The target was the two-component-system connector protein AriR, from Gammaproteobacteria.

Target sequence: MHQQPDIYARLQDTALSDYFRNAGDKLVDESAVMSLAINSILQSEGHLNNKAIILWLIQALETTDDVVTADVIRKTLEIVVGYTMDDI

Starting nanobody, numbered sequentially along its chain: QLQLVESGGGLVQAGGSMRLSCAASGTIIYYLVGWHRQAPGKQRELVAKIFLTPTEYDDSVKGRFTISRDNTKNTVYLQMNSLKVEDTAVYYCAAVDILDSELVYWGQGTQVTVSS

This is the structural model for those sequences.
């Protein structure tokens, strides 16, 4: 039996990682998208940070044909941007 | 360089409505865009922000102002209803590319004057 690793352990933004860790049932699909983004970035030897996640999410959104999947990606992107961009 | 041009300001009676436009010189799909205002003798303050959906409204404008965007026109709007004299200010739009957040682009502003 494999123990599920904490995918957020390597993300320096602790507020963002805690938001997803504490979401419970509310963000199941968005958390799955976050897992895919983080694992893909780490596999590609990319530096894991909020900007890398944002870039990944934009690229995923632009290549996704499925309306339901696109909606989940958009919601995930909005959350990450919210924790990344405090002021303008 | 991204350029922003505000329009739609002018004189309006209290209780009236007005829509401001912020037209961008290029695509702003992945920009966080905000409307700010500066009343005489006061600091510039945030009014509303939008990314993919509206993300914030100042408490003083909630229920009266609506921010929206039309990505096909590279334009962000501020619909202002139930205007009060206290809403009198120069209104500015600002945009930041979420992938290059060190650069904030500002428009030159549009005057809104609400008369009693």
């Amino acid at each position: 039996m494999h123990q599920q690793p904490d995918i957020y352990a390597r993300l320096q933004d602790t507020a963002l990682s805690d938001y997803f860790r504490n979401a419970g049932d509310k963000l199941v699909d968005e958390s799955a998208v976050m897992s895919l983004a983080i694992n893909s970035i780490l596999q590609s030897e990319g530096h894991l940070n909020n900007k890398a996640i944002i870039l990944w999410l934009i690229q995923a959104l632009e290549t996704t044909d499925d309306v339901v999947t696109a909606d989940v990606i958009r919601k995930t992107l909005e959350i990450v941007v919210g924790y990344t961009m405090d002021d303008i | 360089q991204l350029q922003l041009v505000e329009s739609g300001g002018g004189l309006v009676q209290a209780g009236g409505s007005m829509r401001l436009s912020c037209a961008a010189s290029g695509t702003i799909i992945y920009y966080l865009v905000g409307w700010h205002r500066q009343a005489p003798g006061k600091q510039r303050e945030l009014v509303a922000k939008i990314f993919l959906t509206p993300t914030e409204y100042d408490d003083s404008v909630k229920g009266r102002f609506t921010i929206s965007r039309d990505n096909t026109k590279n334009t962000v709007y501020l619909q202002m209803n139930s205007l009060k004299v206290e809403d009198t200010a120069v209104y500015y739009c600002a945009a930041v590319d979420i992938l290059d957040s060190e650069l904030v682009y500002w428009g030159q502003g549009t005057q809104v004057t609400v008369s009693s």

All structures and changes in binding described here were predicted by a computational model, and none was measured.

The first variant carried Lys49Ile in the nanobody's CDR2 loop. Lys49 had hydrogen-bonded to the backbone of target Asp86 and rested against target Ile88. The variant was predicted to bind worse, so the starting design remained the template, the best design so far on which each variant was built. The model could not place the variant reliably. Isoleucine's side chain cannot donate a hydrogen bond, which may explain the loss.

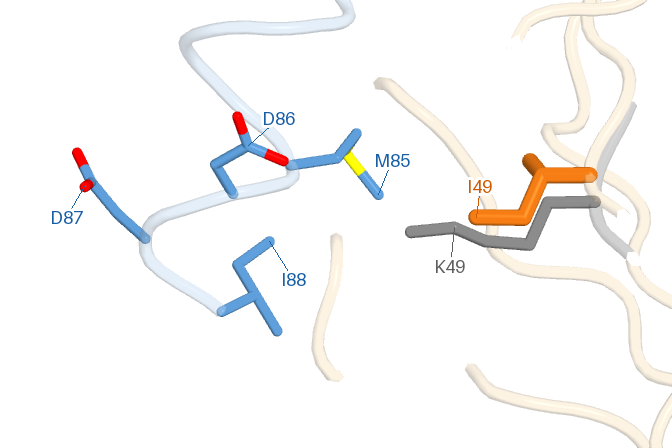
Lys49Ile, with the old side chain in gray, the new one in orange, and target Met85, Asp86, Asp87 and Ile88 in blue. Each close-up shows one of several predicted models, with close polar atoms joined by dashes; the text counts only contacts that most of the models share.

Thr53Glu/Ile98Ala changed two loops. In CDR2, Thr53 had made side-chain and backbone hydrogen bonds to target Glu78, while Ile98 in CDR3 had touched target Ile54, Ile58, Val81 and Met85. This variant ranked higher and became the template. Glu53 kept only the backbone bond, Ala98 reached only Met85, and binder Ser101 lost its contact with Met85. These reduced contacts do not explain the gain, and neither replacement can be credited alone.

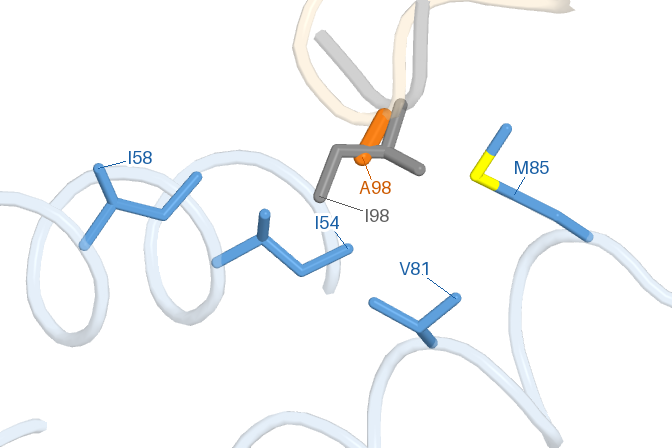
Ile98Ala beside target Ile54, Ile58, Val81 and Met85.

Next came Tyr30Phe/Leu52Phe/Glu53Asp. Tyr30, in CDR1, had lain against target Ile58 and Glu62 and hydrogen-bonded to the latter. In CDR2, Leu52 had touched target Arg74, Leu77 and Glu78, and both it and Glu53 had made backbone hydrogen bonds to Glu78. By the model, the variant was far less likely to bind than the template. No dependable structure emerged, so the missing hydroxyl, the bulkier residue 52 and the shorter acid all remained possible causes.

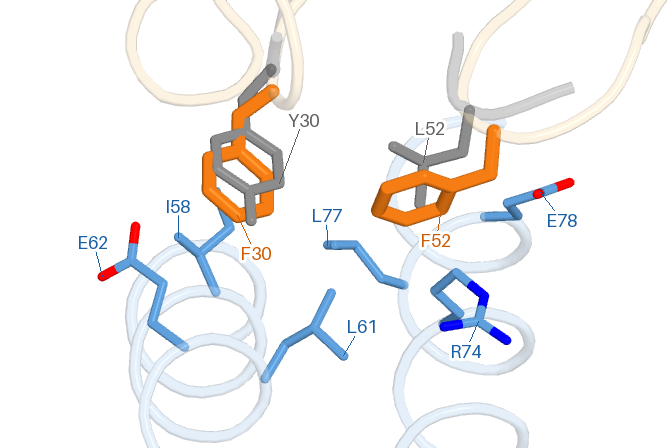
Leu52Phe and Tyr30Phe with target Ile58, Leu61, Glu62, Arg74, Leu77 and Glu78.

Ala98Gln/Ser101Lys altered CDR3, where Ala98 had touched target Met85 and Ser101 had hydrogen-bonded to target Lys51. The pair was predicted to destabilize the complex greatly, and its contacts were uncertain. A lysine near Lys51 could bring like charges together, while glutamine would put a long polar group beside a greasy surface.

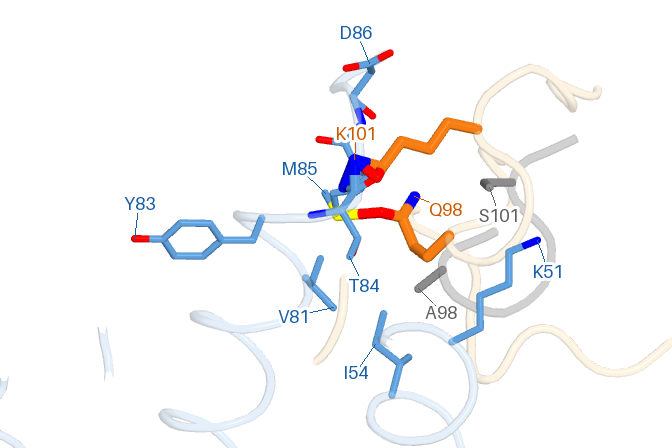
Ser101Lys and Ala98Gln near target Lys51, Ile54, Val81 and Met85.

Phe51Tyr added a hydroxyl to a CDR2 ring that had sat against target Leu77, Glu78 and Val81. The variant ranked far lower, and the model settled on no convincing arrangement. This patch of helix probably offered the hydroxyl too little room, or no partner to repay the cost of removing it from water.

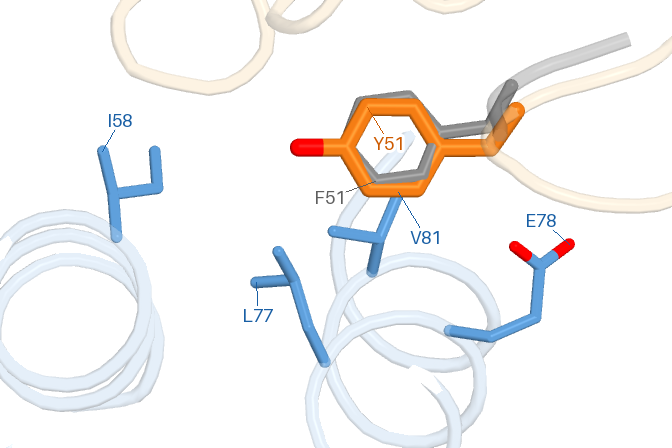
Phe51Tyr alongside target Ile58, Leu77, Glu78 and Val81.

Another variant combined Leu52Phe/Glu53Arg/Ala98Ser. In the template, Leu52 contacted target Arg74, Leu77 and Glu78, the backbones of Leu52 and Glu53 bonded to Glu78, and Ala98 met target Met85. Predicted binding was much worse, with no trustworthy geometry to inspect. The new arginine might have repelled Arg74, or phenylalanine might have crowded the helix, but these effects could not be separated from that of the serine.

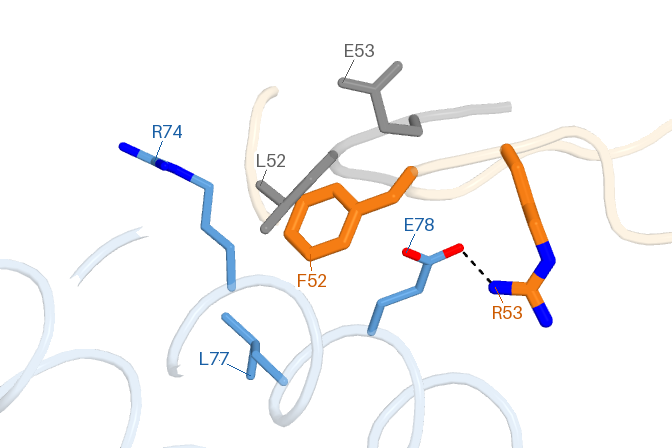
Leu52Phe and Glu53Arg next to target Arg74, Leu77 and Glu78.

Leu32Tyr/Leu52Arg/Asp97Leu involved all three binding loops. Leu32 in CDR1 had leaned on target Met85 and Ile88, Leu52 had lain along target Arg74, Leu77 and Glu78, and Asp97 in CDR3 had only grazed Met85. The model rated this variant far less likely to bind and left its position unresolved. Tyrosine may have been too large for the leucine's place, and arginine would have brought a positive charge toward Arg74.

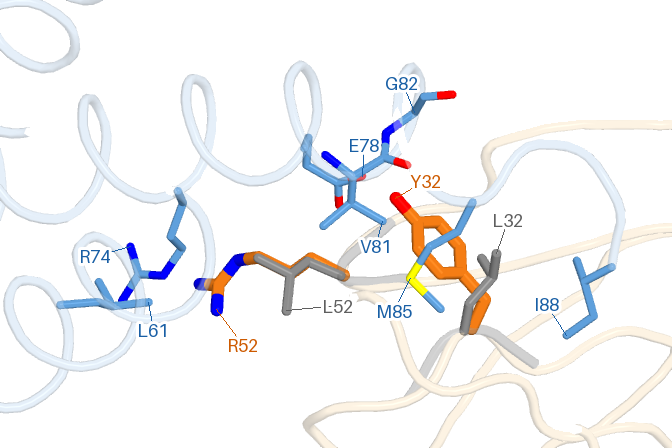
Leu52Arg and Leu32Tyr, laid onto the template's pose, with target Arg74, Glu78, Val81, Met85 and Ile88.

Tyr30Met/Ser101Ala replaced two hydroxyl-bearing binder residues. Tyr30 had touched target Ile58 and bonded to target Glu62, and Ser101 had bonded to target Lys51. The variant ranked far below the template. Its interface could not be read with confidence, but neither new side chain could reproduce those hydrogen bonds, a plausible reason for the drop.

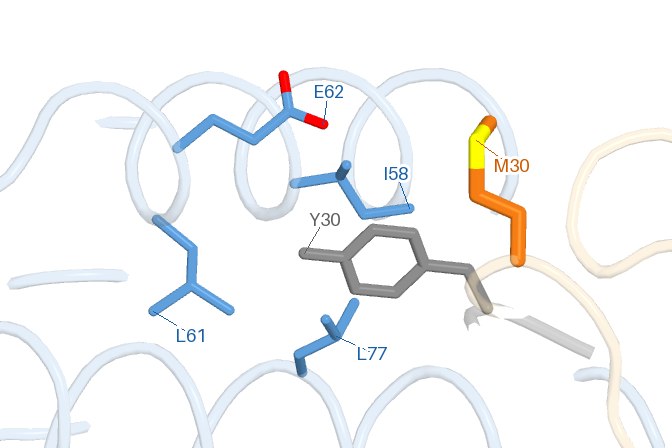
Tyr30Met with target Ile58, Leu61, Glu62 and Leu77.

Tyr30Leu/Val96Leu/Leu99Ile again changed the tyrosine facing target Ile58 and Glu62, along with two CDR3 residues. Val96 had contacted target Met85 and Ile88, and Leu99 had contacted target Leu55 and Ile58. A large destabilization of the complex was predicted, without a clear binding mode. All the new residues were hydrophobic, suggesting that greasiness alone could not substitute for the original shapes or the tyrosine's hydrogen bond.

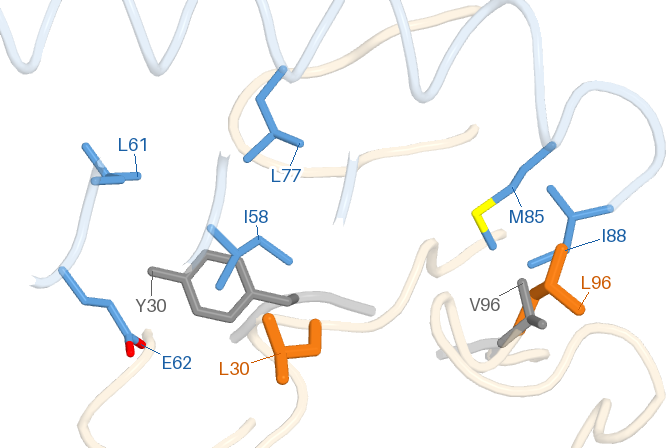
Tyr30Leu and Val96Leu, laid onto the template's pose, with target Ile58, Glu62, Met85 and Ile88.

Tyr30Phe was then tried alone, keeping the ring that had touched target Ile58 and removing the hydroxyl that had bonded to target Glu62. This variant was predicted to bind far worse. Although its placement was unreliable, the comparison isolated a single oxygen atom, so the bond to Glu62 was probably an important anchor. Its loss could also have been enough to sink the earlier variants that replaced Tyr30.

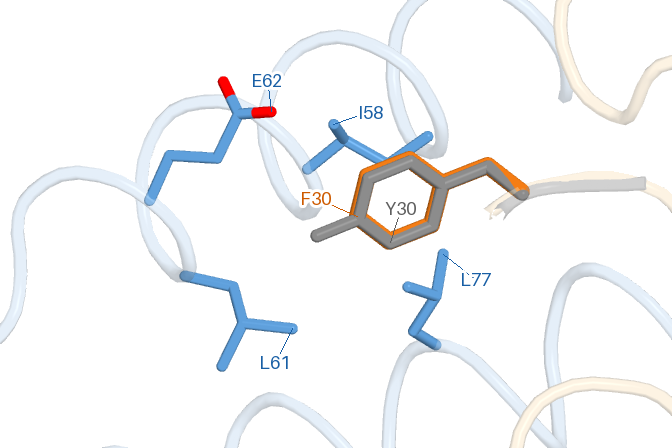
Tyr30Phe beside target Ile58, Leu61, Glu62 and Leu77.

Tyr30Phe/Phe51Trp/Leu99Thr joined that replacement to changes at Phe51, which had faced target Leu77, Glu78 and Val81, and Leu99, which had faced target Leu55 and Ile58. It ranked far lower than the template and yielded no reliable contacts. The missing hydroxyl could account for this alone, so the result said little about tryptophan or threonine.

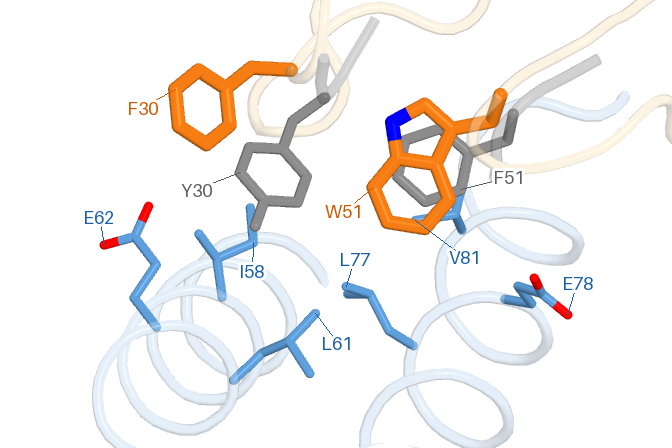
Phe51Trp and Tyr30Phe with target Ile58, Glu62, Leu77, Glu78 and Val81.

Val96Gln put a longer, polar side chain where valine had touched target Met85 and Ile88. Predicted binding was essentially unchanged, and the template was kept. Gln96 held both contacts, while binder Tyr30 gained one with target Leu77 and binder Val104 one with Ile88. Met85 and Ile88 lie in a loop near the end of the target chain, which may have let glutamine rest its carbons there and leave its amide in water.

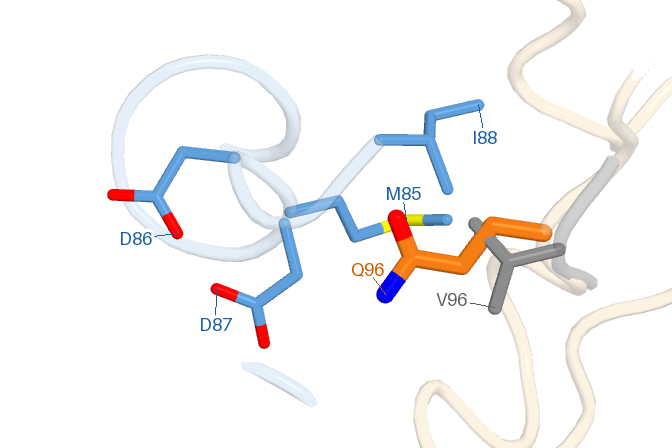
Val96Gln near target Met85, Asp86, Asp87 and Ile88.

Phe51Leu exchanged the ring lying on target Leu77, Glu78 and Val81 for a smaller, branched side chain. By the model, binding became much less likely, and no well-defined complex emerged. Together with Phe51Tyr, this suggested that the site needed a flat, wholly nonpolar ring.

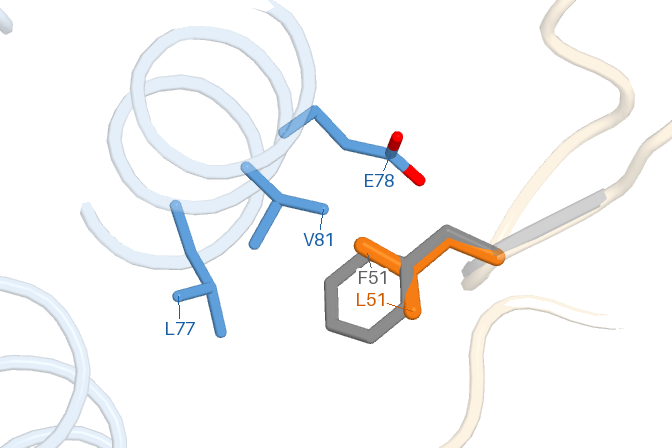
Phe51Leu, laid onto the template's pose, with target Leu77, Glu78 and Val81.

Tyr30His/Phe51Glu/Asp97Gln changed the tyrosine at target Ile58 and Glu62, the phenylalanine at target Leu77, Glu78 and Val81, and the aspartate that had brushed target Met85. The combination was predicted to destabilize the complex severely, and its structure stayed uncertain. Putting an acid on a largely hydrophobic patch beside Glu78 was one likely cost, and losing the tyrosine was another.

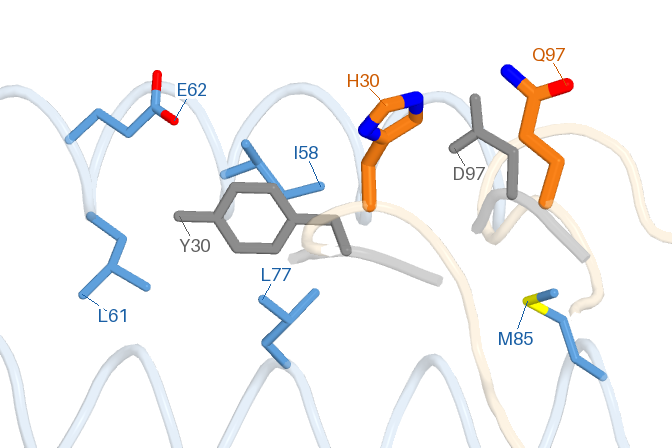
Tyr30His and Asp97Gln, laid onto the template's pose, with target Ile58, Glu62, Leu77 and Met85.

In Glu56Thr/Ala98Pro/Leu103Lys, only Ala98 had made a steady target contact, with Met85. Glu56 in CDR2 and Leu103 in CDR3 had made none. The variant was predicted to bind far better and became the template. Pro98 touched target Val81 as well as Met85, and binder Ser101 regained its contact with Met85. Binder Leu99 picked up target Lys51 and let go of target Ile58. Proline restricts the backbone and may have held CDR3 in a suitable shape. Thr56 and Lys103 made no lasting contacts, but they could have contributed by making the nanobody more positive toward an acidic target.

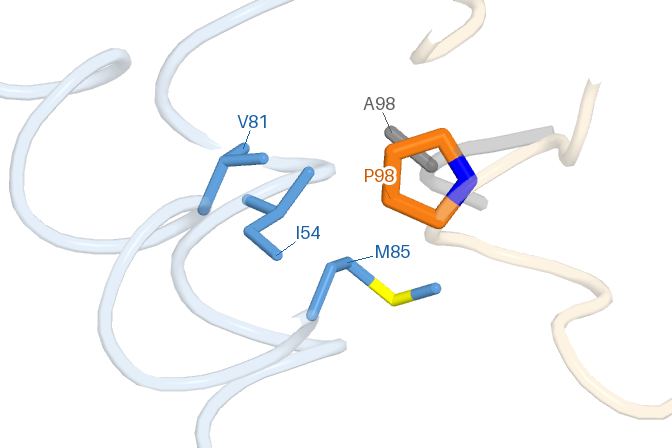
Ala98Pro beside target Ile54, Val81 and Met85.

Pro54Ala replaced a CDR2 proline that had no consistent contact with the target. The variant ranked higher and was carried forward. Ala54 touched target Glu78 and made a backbone hydrogen bond to it, and binder Glu53 now lay against target Arg74 in a salt bridge. Meanwhile, binder Leu52 lost its backbone bond to Glu78, and binder Tyr30 and Lys49 lost contacts with target Leu61 and Ile88, respectively. Alanine has the backbone NH that proline lacks, which probably let the loop engage Glu78 in a more favorable way.

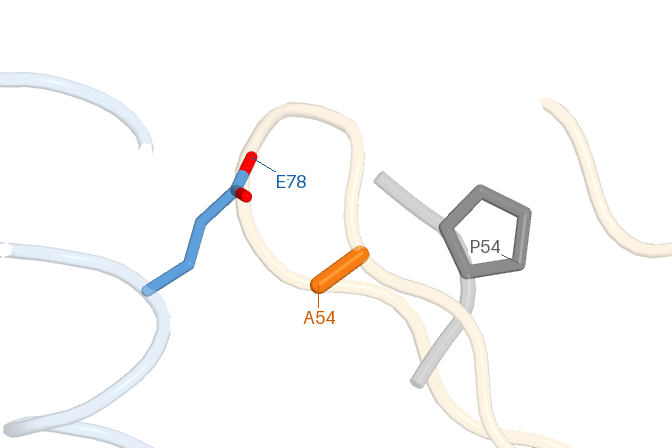
Pro54Ala beside target Glu78, with the old binder laid onto the new pose.

That variant was the best overall. It carried Thr53Glu/Pro54Ala/Glu56Thr/Ile98Pro/Leu103Lys, ranked far above the starting design, and had a confidently predicted interface.

Final nanobody: QLQLVESGGGLVQAGGSMRLSCAASGTIIYYLVGWHRQAPGKQRELVAKIFLEATTYDDSVKGRFTISRDNTKNTVYLQMNSLKVEDTAVYYCAAVDPLDSEKVYWGQGTQVTVSS

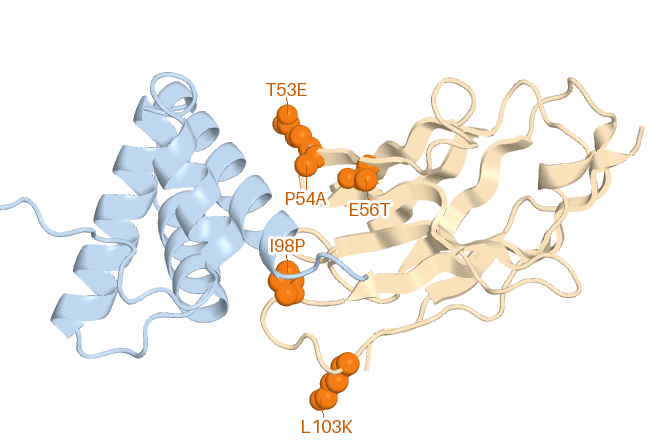
The final complex, with AriR in pale blue, the nanobody in pale orange, and side chains that differ from the start as orange spheres.

Against AriR, the predictions most clearly favored two aromatic residues on the binder. Position 30 called for tyrosine, with its ring on target Ile58 and its hydroxyl bonded to target Glu62. Position 51 called for phenylalanine against target Leu77, Glu78 and Val81. Nearby, the favored CDR2 had leucine at 52, glutamate at 53 facing target Arg74, and alanine at 54 offering a backbone NH to Glu78.

In CDR3, the best design had a compact proline at 98 on target Ile54, Val81 and Met85, leucine at 99 on target Leu55, and serine at 101 bonded to target Lys51, although none of these positions was tested alone. Binder Leu32 and Val96 covered target Met85 and Ile88, and position 96 also accepted glutamine. Lysine was preferred to isoleucine at 49 in the starting design, though it was not among the final contacts.

The predictions argued against removing the hydroxyl at 30, adding one or losing the ring at 51, and keeping proline at 54. More tentatively, since the evidence came from combined replacements, they disfavored bulkier residues at 52 and positive charges facing target Arg74 or Lys51.